A protein surface crowded with glutamates poses an awkward problem for a binder. Carboxylates are strongly hydrated, and burying one costs energy unless it receives a hydrogen bond or a countercharge, although the methylene groups behind it offer some nonpolar area. The site studied here, on the cellobiose-specific phosphotransferase system component IIA from Halobacteroidaceae, was such a surface, mostly helical with a short glycine-asparagine loop. All structures and outcomes below were computed from a model, and are plausible predictions that no measurement has confirmed.

Target sequence: MSQQVNLNKVAFNITLHGGNAKDLAHDALKAAKEGNNERAENLLEEAREEFNKGHEVQSQAMKQDDKEDKVYTNMLLAHAMDHLMAAKSEMVLIEELIELHQKVEG

Starting antibody Fv: VH: EVQLQQSGAELVKPGASVKLSCTSSGFTSTYAVIQWVKQRPEEGLEWIGRIRTVNGNTKYDPKFQGKATITVDTSSNTAYLQLNSLTSEDTALYYCTRIEYLRYKEVNYWGQGTLVTVSA VL: DIQMTQSPASLSASVGETVTITCRASGNIKNLLSWFQQKQGKSPQLLVYSASKLADGVPSRFSGSGSGTQYSLKINSLQPEDFGTYYCQHSRVFPKTFGGGTKLEIK

Predicted complex (target, then binder):
């Protein structure tokens, strides 16, 4: 019961930071399309920090499992980790799209 | 509320250098742009350049390239403007201004200005 | 570089009147234009960003409009506290140049 609640809280935090990172990256792309490169760069830097927070939560949870020589997960945590990796993949592509827009628009 | 406090007035001789400071206080974003703006007596506003607080990257108006150097110390939340080889043309009020790009809005704060007087 | 031409250079109006200040850019600035108010002896303050978005705390009697190279700041129902100098600034490219300013005097 308490272990399941702890895993759900970990999953919530990973999902929160992953979602924030993805949203900020999309906002950065929108700013770049409008020519506002200053705003785009700031939003990208904020997106990277949000992803790093989510990744840190995931890494701490994995380190705790290693110390106990056990693997603790549930469907919600597994889904949250997938969302975080999807957010990272999306951010990488968005950064390339921003760079392309800057080269085309000058 | 964010507040920007600038250093005090400077009276300097031609050919000297001066370094002005701008300290941000309050609940600040780690992702900000600090800009410096010049206003000569009875004249308009002139953009000098800007620095990104997170990585220290700068951009300058070409007219100020070599004249001005903008730096930031993130540990003290302080930006600096160094002006070199001062002449009477550099006598002006110098403002720092801080831009924070929030998700749904842009916020802009101004310091109180620092008067630099270049006199023989 | 993109140059900003601001007009008029000065303007006198009575309390309650509506005034309009314009800025023309030498190139398309894609609505990346801000308006600032500077009262006598004070720092400039942001009124409008992104051409039409009001900064926090700015009264709704202020409005910005425009696109491309032509932009305007409108002040409805002018109040005594509105006198001062108004500046536009673009942020499309570097350098981020200001307009020459408009001094608004209340009759």
């Amino acid at each position: 019961m308490s272990q399941q609640v702890n895993l759900n809280k970990v999953a919530f935090n990973i999902t929160l930071h992953g979602g924030n990172a993805k949203d900020l990256a999309h906002d950065a792309l929108k700013a770049a399309k409008e020519g506002n490169n200053e705003r785009a760069e700031n939003l990208l830097e904020e997106a990277r920090e949000e992803f790093n927070k989510g990744h840190e939560v995931q890494s701490q949870a994995m380190k705790q499992d290693d110390k106990e020589d056990k693997v603790y997960t549930n469907m919600l945590l597994a889904h949250a980790m997938d969302h975080l990796m999807a957010a990272k993949s999306e951010m990488v592509l968005i950064e390339e799209l921003i760079e392309l827009h800057q080269k085309v628009e000058g | 509320e964010v507040q920007l406090q600038q250093s005090g007035a400077e009276l300097v001789k031609p050919g000297a250098s001066v370094k002005l400071s701008c300290t941000s206080s309050g609940f600040t974003s780690t992702y900000a742009v600090i800009q410096w703006v010049k206003q000569r007596p009875e004249e308009g506003l002139e953009w000098i350049g800007r620095i990104r607080t997170v990585n220290g990257n700068t951009k300058y108006d070409p007219k100020f390239q070599g004249k001005a150097t903008i730096t930031v110390d993130t540990s003290s939340n302080t930006a600096y403007l160094q002006l070199n080889s001062l002449t009477s043309e550099d006598t002006a009020l110098y403002y720092c201004t801080r831009i924070e790009y929030l998700r749904y809005k842009e916020v802009n704060y101004w310091g109180q200005g620092t008067l630099v007087t270049v006199s023989a | 570089d993109i140059q900003m031409t601001q007009s008029p250079a000065s303007l006198s109006a009575s309390v309650g009147e509506t005034v309009t200040i314009t800025c023309r850019a030498s190139g398309n600035i894609k609505n990346l234009l801000s308006w600032f108010q500077q009262k006598q002896g004070k720092s400039p303050q942001l009124l409008v960003y992104s051409a039409s978005k009001l900064a926090d705390g700015v009264p709704s009697r202020f409005s910005g409009s425009g696109s491309g190279t032509q932009y305007s700041l409108k002040i409805n129902s002018l109040q005594p506290e509105d006198f001062g100098t108004y500046y536009c600034q673009h942020s499309r490219v570097f350098p981020k140049t200001f307009g020459g300013g408009t001094k608004l005097e209340i009759k």

Binder residues carry the prefix H: (heavy chain) or L: (light chain), and unprefixed residues belong to the target. Numbering is sequential along each chain and follows no antibody scheme. Each mutant was made from, and compared with, the current lead, initially the starting design.

## Mutant 1: L:L32E

L:Leu32, in CDR-L1, rested against the target's loop residues Gly35 and Asn36. Changing it to glutamate caused a large predicted loss, and the starting design was retained. The mutant could not be placed reliably on the target. A carboxylate was probably costly to bury against an uncharged loop flanked by acidic residues.

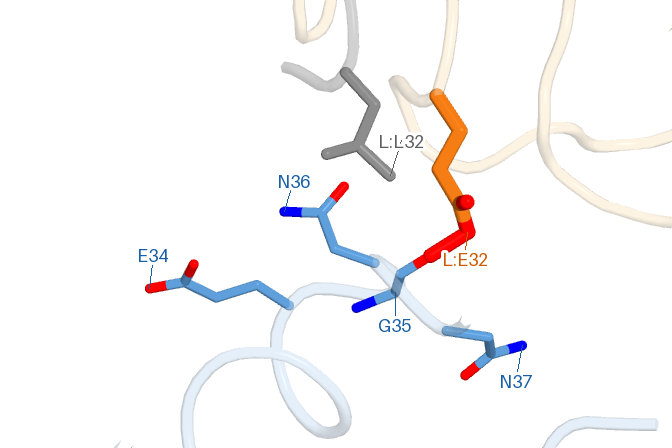
L:L32E with Glu34, Gly35, Asn36 and Asn37; close-ups show the old side chain in gray, the new one in orange and target residues in blue. These views use one predicted model apiece and draw its polar contacts as dashes; the description keeps to bonds found in a majority of the models.

## Mutant 2: H:R103H and H:Y104W

Both mutations lay in CDR-H3. H:Arg103 formed salt bridges with Asp23 and Asp27 and hydrogen-bonded through its backbone to Arg39, which H:Tyr104 only grazed. The pair scored far below the current lead and was discarded. No dependable binding geometry emerged. Losing the positive charge was a plausible cause, but this mutant alone could not separate the two changes.

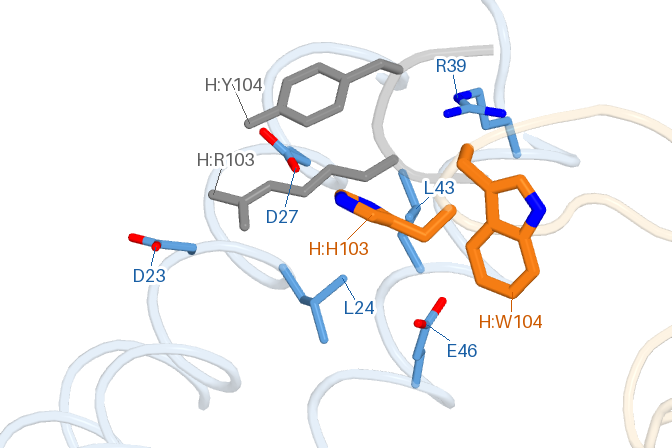
H:R103H and H:Y104W with Asp23, Leu24, Asp27, Arg39, Leu43 and Glu46.

## Mutant 3: H:Y31W and H:Y101D

H:Tyr31 of CDR-H1 lay along Glu45, Glu46 and Glu49, while H:Tyr101 of CDR-H3 covered Glu38, Arg39 and Asn42. With tryptophan and aspartate in their respective places, predicted affinity decreased sharply, and neither was kept. The modelled complex was uncertain. Aspartate may have both removed packing and repelled Glu38, though the bulkier ring at H:31 could also have contributed.

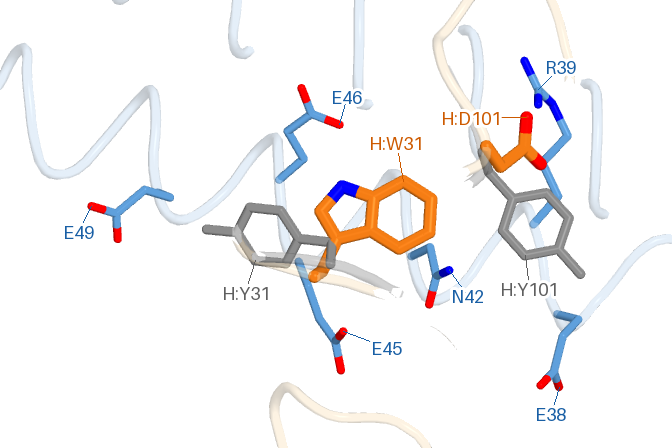
H:Y31W and H:Y101D, overlaid on the earlier design's pose, with Glu38, Arg39, Asn42, Glu45, Glu46 and Glu49.

## Mutant 4: H:L102E

Glutamate replaced H:Leu102, a CDR-H3 residue whose backbone hydrogen-bonded to Arg39. The result was a predicted loss, so leucine stayed. The model gave no trustworthy arrangement, and a backbone contact did not explain a side-chain preference. Longer-range repulsion from the acidic surface or a change in loop shape might have been responsible.

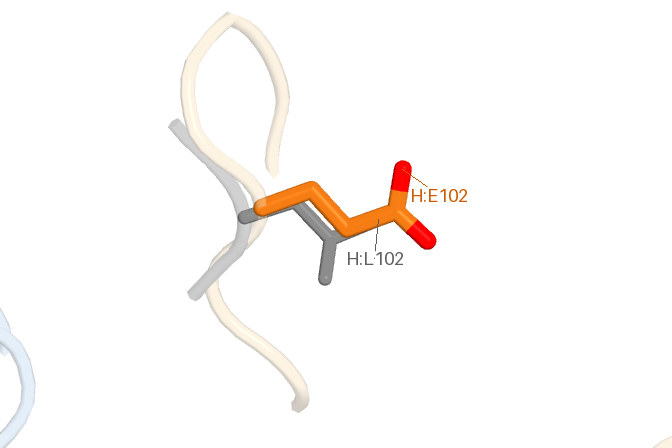
H:L102E, overlaid on the earlier design's pose, with no target residue near enough to draw.

## Mutant 5: H:R103S

H:Arg103, the partner of Asp23, Asp27 and, through its backbone, Arg39, was shortened to serine. This mutant scored far below the current lead and was dropped. Its position on the target was unresolved. Serine presumably had neither the reach nor the charge to engage the aspartates.

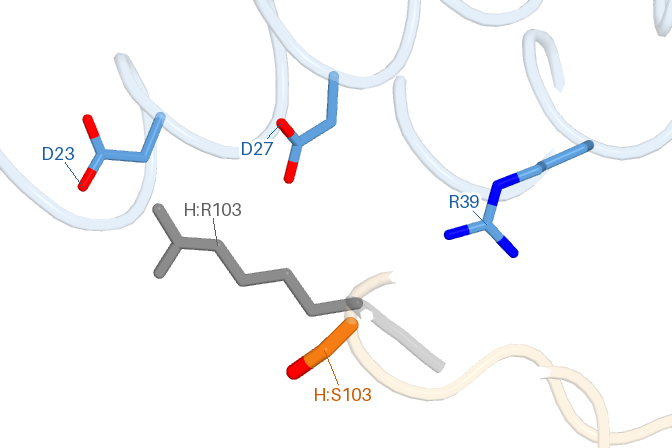
H:R103S, overlaid on the earlier design's pose, with Asp23, Asp27 and Arg39.

## Mutant 6: H:R103H

The same aspartate-bridging H:Arg103 became histidine, this time with H:Tyr104 unchanged. Predicted affinity decreased, and arginine was retained. Again no reliable complex was obtained. Shorter and mostly neutral, histidine was probably a poor substitute near carboxylates. The loss was smaller than in mutant 2, suggesting that H:Y104W had added a cost there.

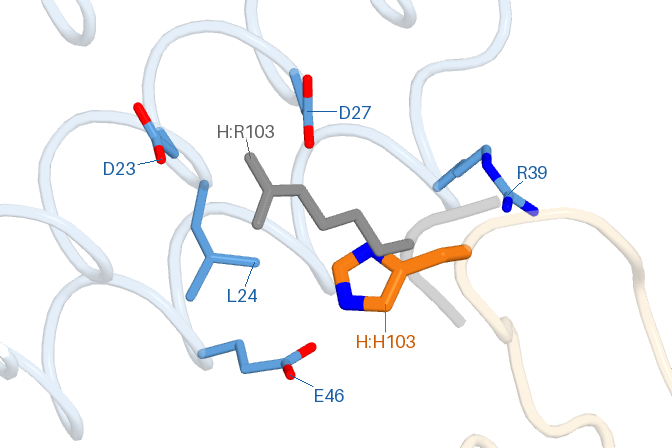
H:R103H with Asp23, Leu24, Asp27, Arg39 and Glu46.

## Mutant 7: H:N57K and H:Y101W

Lysine replaced H:Asn57 of CDR-H2, which had no persistent target contact, and tryptophan replaced H:Tyr101 over Glu38, Arg39 and Asn42. Together they gave a predicted gain, and this mutant became the current lead.

H:Trp101 covered the same residues, while H:Lys57 found no steady partner. L:Lys96 now touched Glu38, but the H:Leu102 backbone bond to Arg39 and the H:Arg103 bridge to Asp27 disappeared. The larger ring may have packed better, or the lysine may have complemented the target's negative charge; neither effect was isolated.

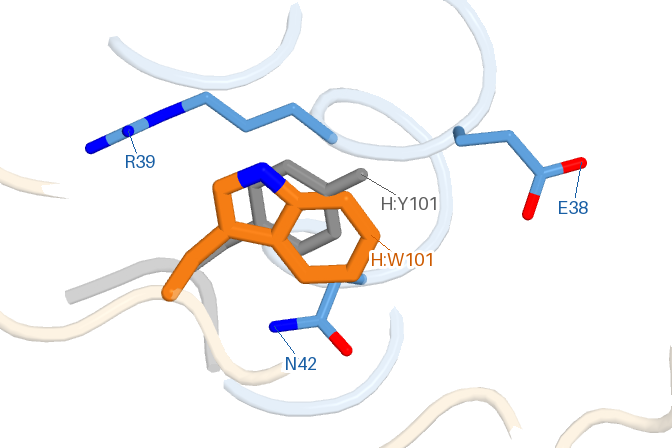
H:Y101W with Glu38, Arg39 and Asn42.

## Mutant 8: L:L32N and L:F94N

Asparagines replaced L:Leu32, against Gly35 and Asn36, and L:Phe94 of CDR-L3, against Glu38. Predicted affinity was essentially unchanged, and the current lead stood. L:Asn32 still touched Gly35 and hydrogen-bonded to the Glu34 backbone, whereas L:Asn94 scarcely reached Glu38. H:Arg50 gained packing with Glu38, as did L:Arg92 with Gly35. The new interactions may have offset the lost nonpolar contact.

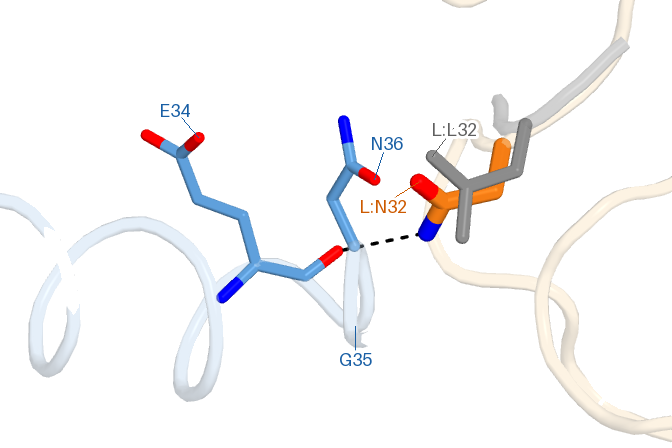
L:L32N with Glu34, Gly35 and Asn36.

## Mutant 9: H:W101S

H:Trp101, spanning Glu38, Arg39 and Asn42, was reduced to serine. A large predicted loss followed, and tryptophan remained. The model no longer settled on a binding mode. Because this single mutation added no charge, it pointed to the ring's broad packing surface as a main support of the interface.

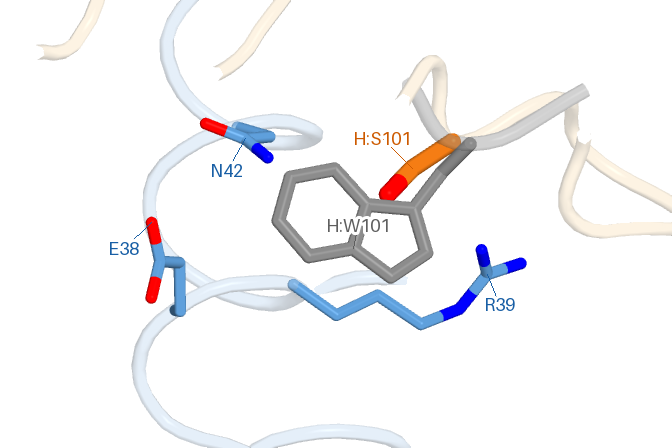
H:W101S with Glu38, Arg39 and Asn42.

## Mutant 10: H:Y31F

This mutation removed the hydroxyl from H:Tyr31, which lay against Glu45, Glu46 and Glu49. The mutant scored above the current lead and replaced it. H:Phe31 kept the same neighbors, although hydrogen bonds from H:Arg52 to Asn42 and from H:Asn55 to Glu45 were lost. The contacts did not explain the gain; phenylalanine may simply have covered the glutamate methylenes at a lower desolvation cost.

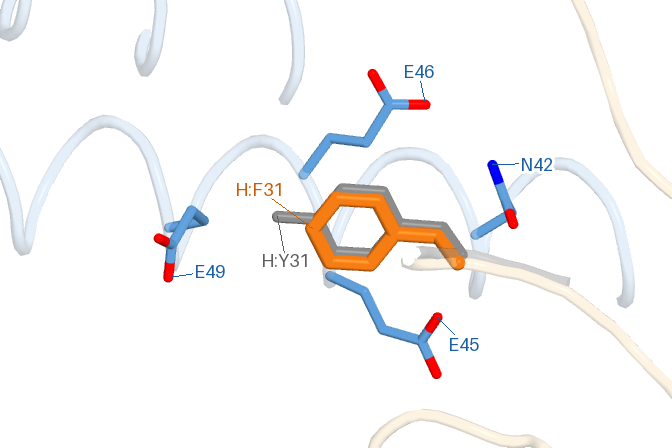
H:Y31F with Asn42, Glu45, Glu46 and Glu49.

## Mutant 11: H:R52M

In CDR-H2, H:Arg52 formed salt bridges with Glu38 and Glu45, hydrogen-bonded to the Glu38 backbone and leaned on Glu41. Methionine decreased predicted affinity and was not adopted. It lay against Glu41 and Asn42. The H:Phe31 backbone gained a bond to Asn42 and H:Val33 met Glu38, while L:Lys30 lost its bond to the Lys33 backbone. Nonpolar contact apparently could not repay the loss of arginine's polar interactions.

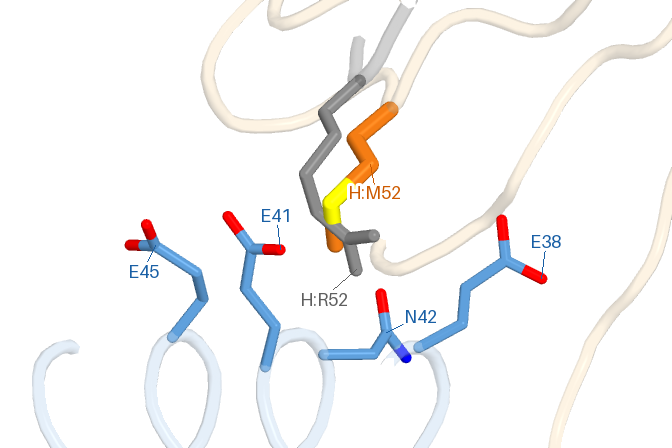
H:R52M with Glu38, Glu41, Asn42 and Glu45.

## Mutant 12: H:W101D and H:R103I

Aspartate replaced H:Trp101 over Glu38, Arg39 and Asn42, and isoleucine replaced H:Arg103, whose steady contact by now was its backbone bond to Arg39. Predicted affinity decreased steeply, and both were rejected. No credible placement was found. The result agreed with earlier losses at both positions, but could not be apportioned between them.

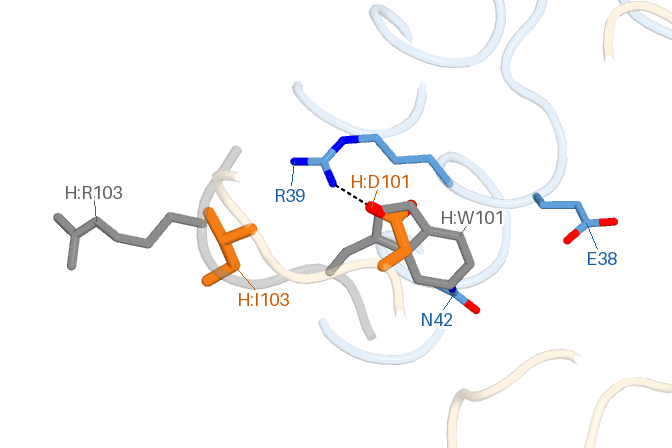
H:W101D and H:R103I with Glu38, Arg39 and Asn42.

## Mutant 13: H:R52H

H:Arg52, still bridging Glu38 and Glu45 and touching Glu41, was changed to histidine. Predicted affinity increased, making this the current lead. H:His52 fitted against Glu41 and Glu45 and hydrogen-bonded to Asn42. The H:Ala32 backbone also bonded to Asn42, and H:Asn55 to Glu41 and Glu45. The compact polar ring probably allowed a hydrogen-bond network that outweighed the lost salt bridges.

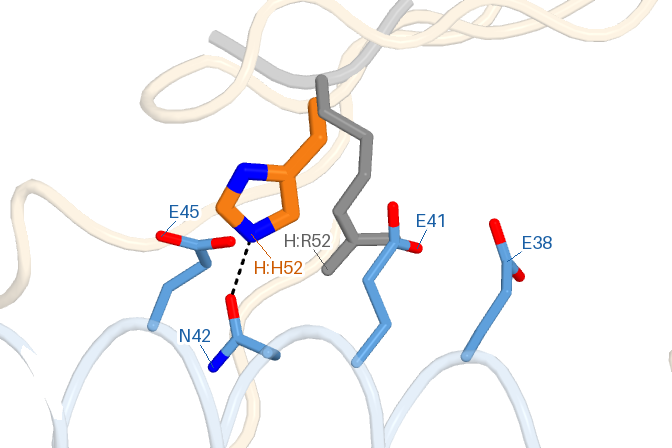
H:R52H with Glu38, Glu41, Asn42 and Glu45.

## Mutant 14: L:L32I

L:Leu32, on Gly35 and Asn36, was exchanged for its isomer isoleucine. The mutant scored about level with the current lead and was not carried forward. The loop contacts persisted; H:Val33 gained packing with Glu38 and H:His52 with Asn42, while H:Ala32 lost its backbone bond. Together with mutants 1 and 8, this suggested that L:32 tolerated neutral residues of similar size, but not a negative charge.

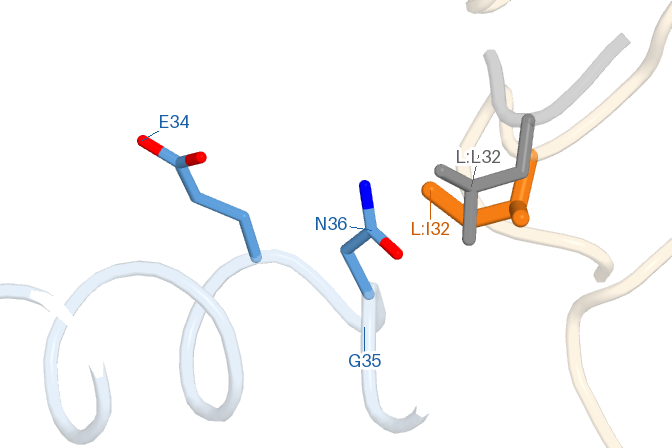
L:L32I with Glu34, Gly35 and Asn36.

## Mutant 15: H:R50T

Threonine replaced H:Arg50, the CDR-H2 residue paired with Glu38 and Glu41. This brought a predicted loss, and arginine was kept. H:Thr50 hydrogen-bonded to Glu38, H:Lys57 bridged to Glu41 and H:Val33 touched Glu38. H:His52 traded packing with Glu41 for Asn42, and L:Lys30 released the Lys33 backbone. These rearrangements seemingly fell short of a long cation engaging both carboxylates.

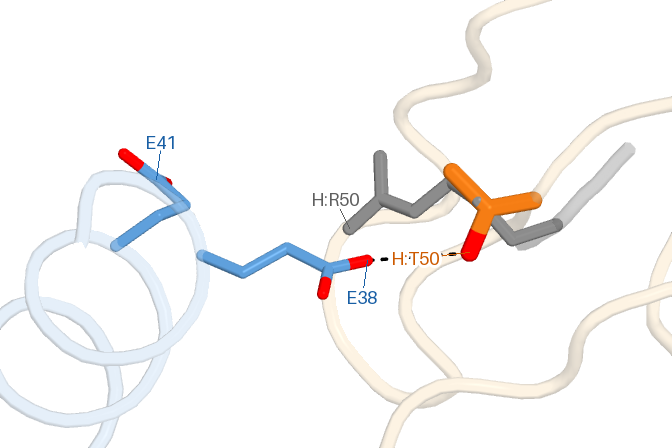
H:R50T with Glu38 and Glu41.

## Mutant 16: H:T30K and L:K30H

H:Thr30 of CDR-H1, which lacked a stable contact, became lysine. L:Lys30 of CDR-L1, bonded to the Lys33 backbone and paired with Glu105, became histidine. There was no appreciable predicted gain or loss, so the current lead remained. H:Lys30 formed a salt bridge with Glu49, while L:His30 merely brushed Glu34. A charge pair gained at one edge may have balanced the contacts lost at the other.

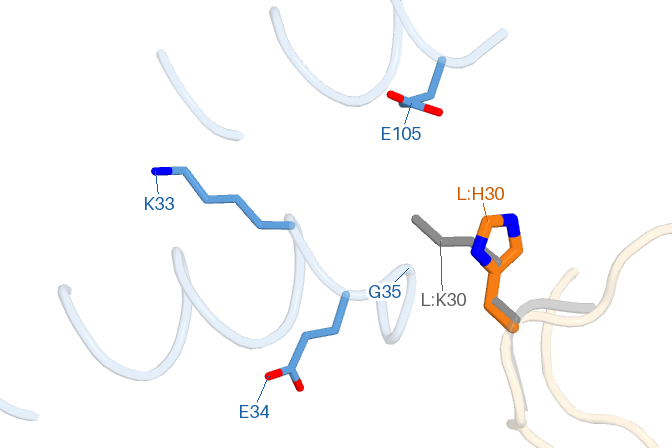
L:K30H with Lys33, Glu34, Gly35 and Glu105.

## Mutant 17: H:A32Y

H:Ala32 of CDR-H1, whose backbone bonded to Asn42, was enlarged to tyrosine. The mutant scored below the current lead and was set aside. H:Tyr32 made only glancing contact with Asn42 and the hydrogen bond was gone, although H:Val33 reached Glu38. The added bulk probably shifted the loop backbone.

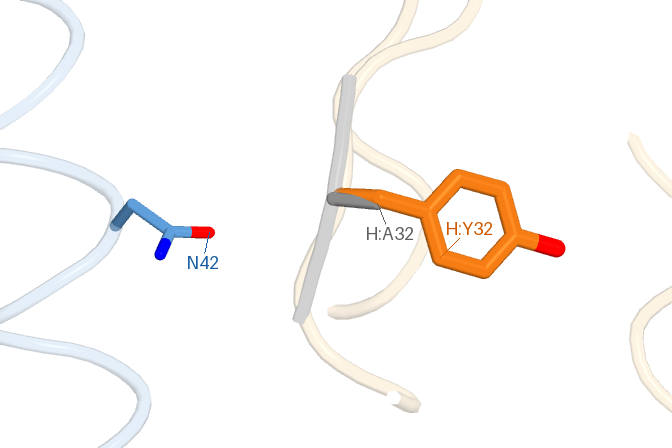
H:A32Y with Asn42.

## Mutant 18: H:H52Q

Glutamine replaced H:His52, which touched Glu41 and Glu45 and bonded to Asn42. The predicted loss was large, and histidine stayed. H:Gln52 contacted only Glu41, and the bonds from H:Ala32 to Asn42 and H:Asn55 to Glu41 vanished. New packing of H:Val33 with Glu38 and a bond from L:Arg92 to the Gly35 backbone did not compensate. Since flexible arginine, methionine and glutamine all fared worse here, histidine's rigid shape probably mattered alongside its polarity.

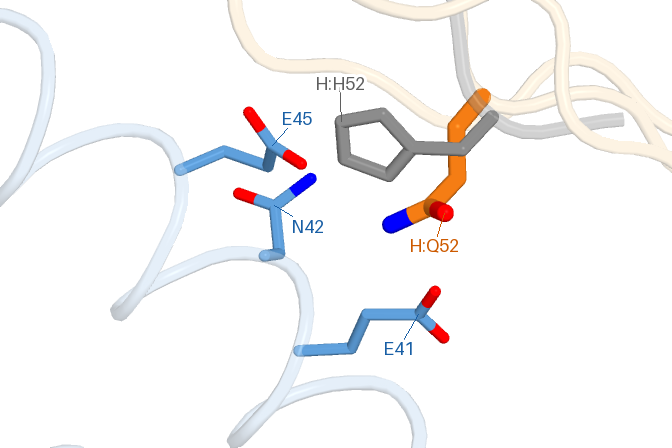
H:H52Q with Glu41, Asn42 and Glu45.

## The resulting design and the site's preferences

Mutant 13 was the best design overall. It carried H:Y31F, H:R52H, H:N57K and H:Y101W, scored far above the starting design and had a confidently modelled interface.

Final sequence: VH: EVQLQQSGAELVKPGASVKLSCTSSGFTSTFAVIQWVKQRPEEGLEWIGRIHTVNGKTKYDPKFQGKATITVDTSSNTAYLQLNSLTSEDTALYYCTRIEWLRYKEVNYWGQGTLVTVSA VL: DIQMTQSPASLSASVGETVTITCRASGNIKNLLSWFQQKQGKSPQLLVYSASKLADGVPSRFSGSGSGTQYSLKINSLQPEDFGTYYCQHSRVFPKTFGGGTKLEIK

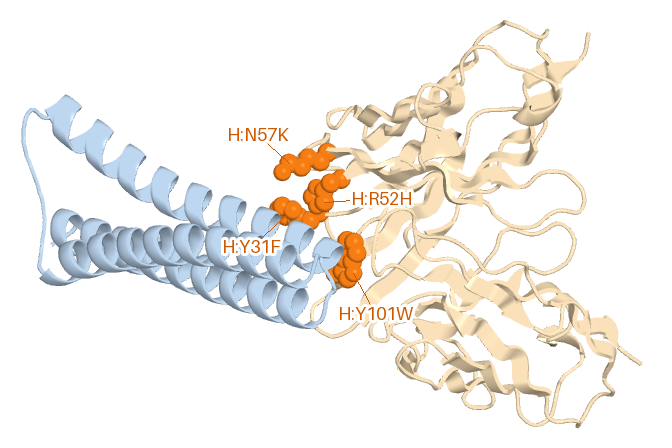
The whole final complex, with the target in pale blue, the binder in pale orange and side chains that differ from the start as orange spheres.

Despite the site's acidity, the predictions favored aromatic rings laid along the helix: a large ring at H:101 over Glu38, Arg39 and Asn42, and phenylalanine at H:31 over Glu45, Glu46 and Glu49. They preferred histidine at H:52 and a small residue at H:32, which together with H:Asn55 hydrogen-bonded to Glu41, Asn42 and Glu45.

Positive charge was favored at particular places. Arginine was preferred at H:50, facing Glu38 and Glu41, and at H:103, although its aspartate bridges were absent from the final model. In the light chain, L:Lys96 paired with Glu38, L:Lys30 and L:Arg92 paired with Glu105, and a neutral, medium-sized residue at L:32 covered the target loop. The individual value of those light-chain salt bridges was not isolated.

The predictions disfavored acidic residues at L:32 or H:102, small residues at H:101, bulk at H:32, removal of the arginines at H:50 and H:103, and flexible side chains in place of the histidine ring at H:52.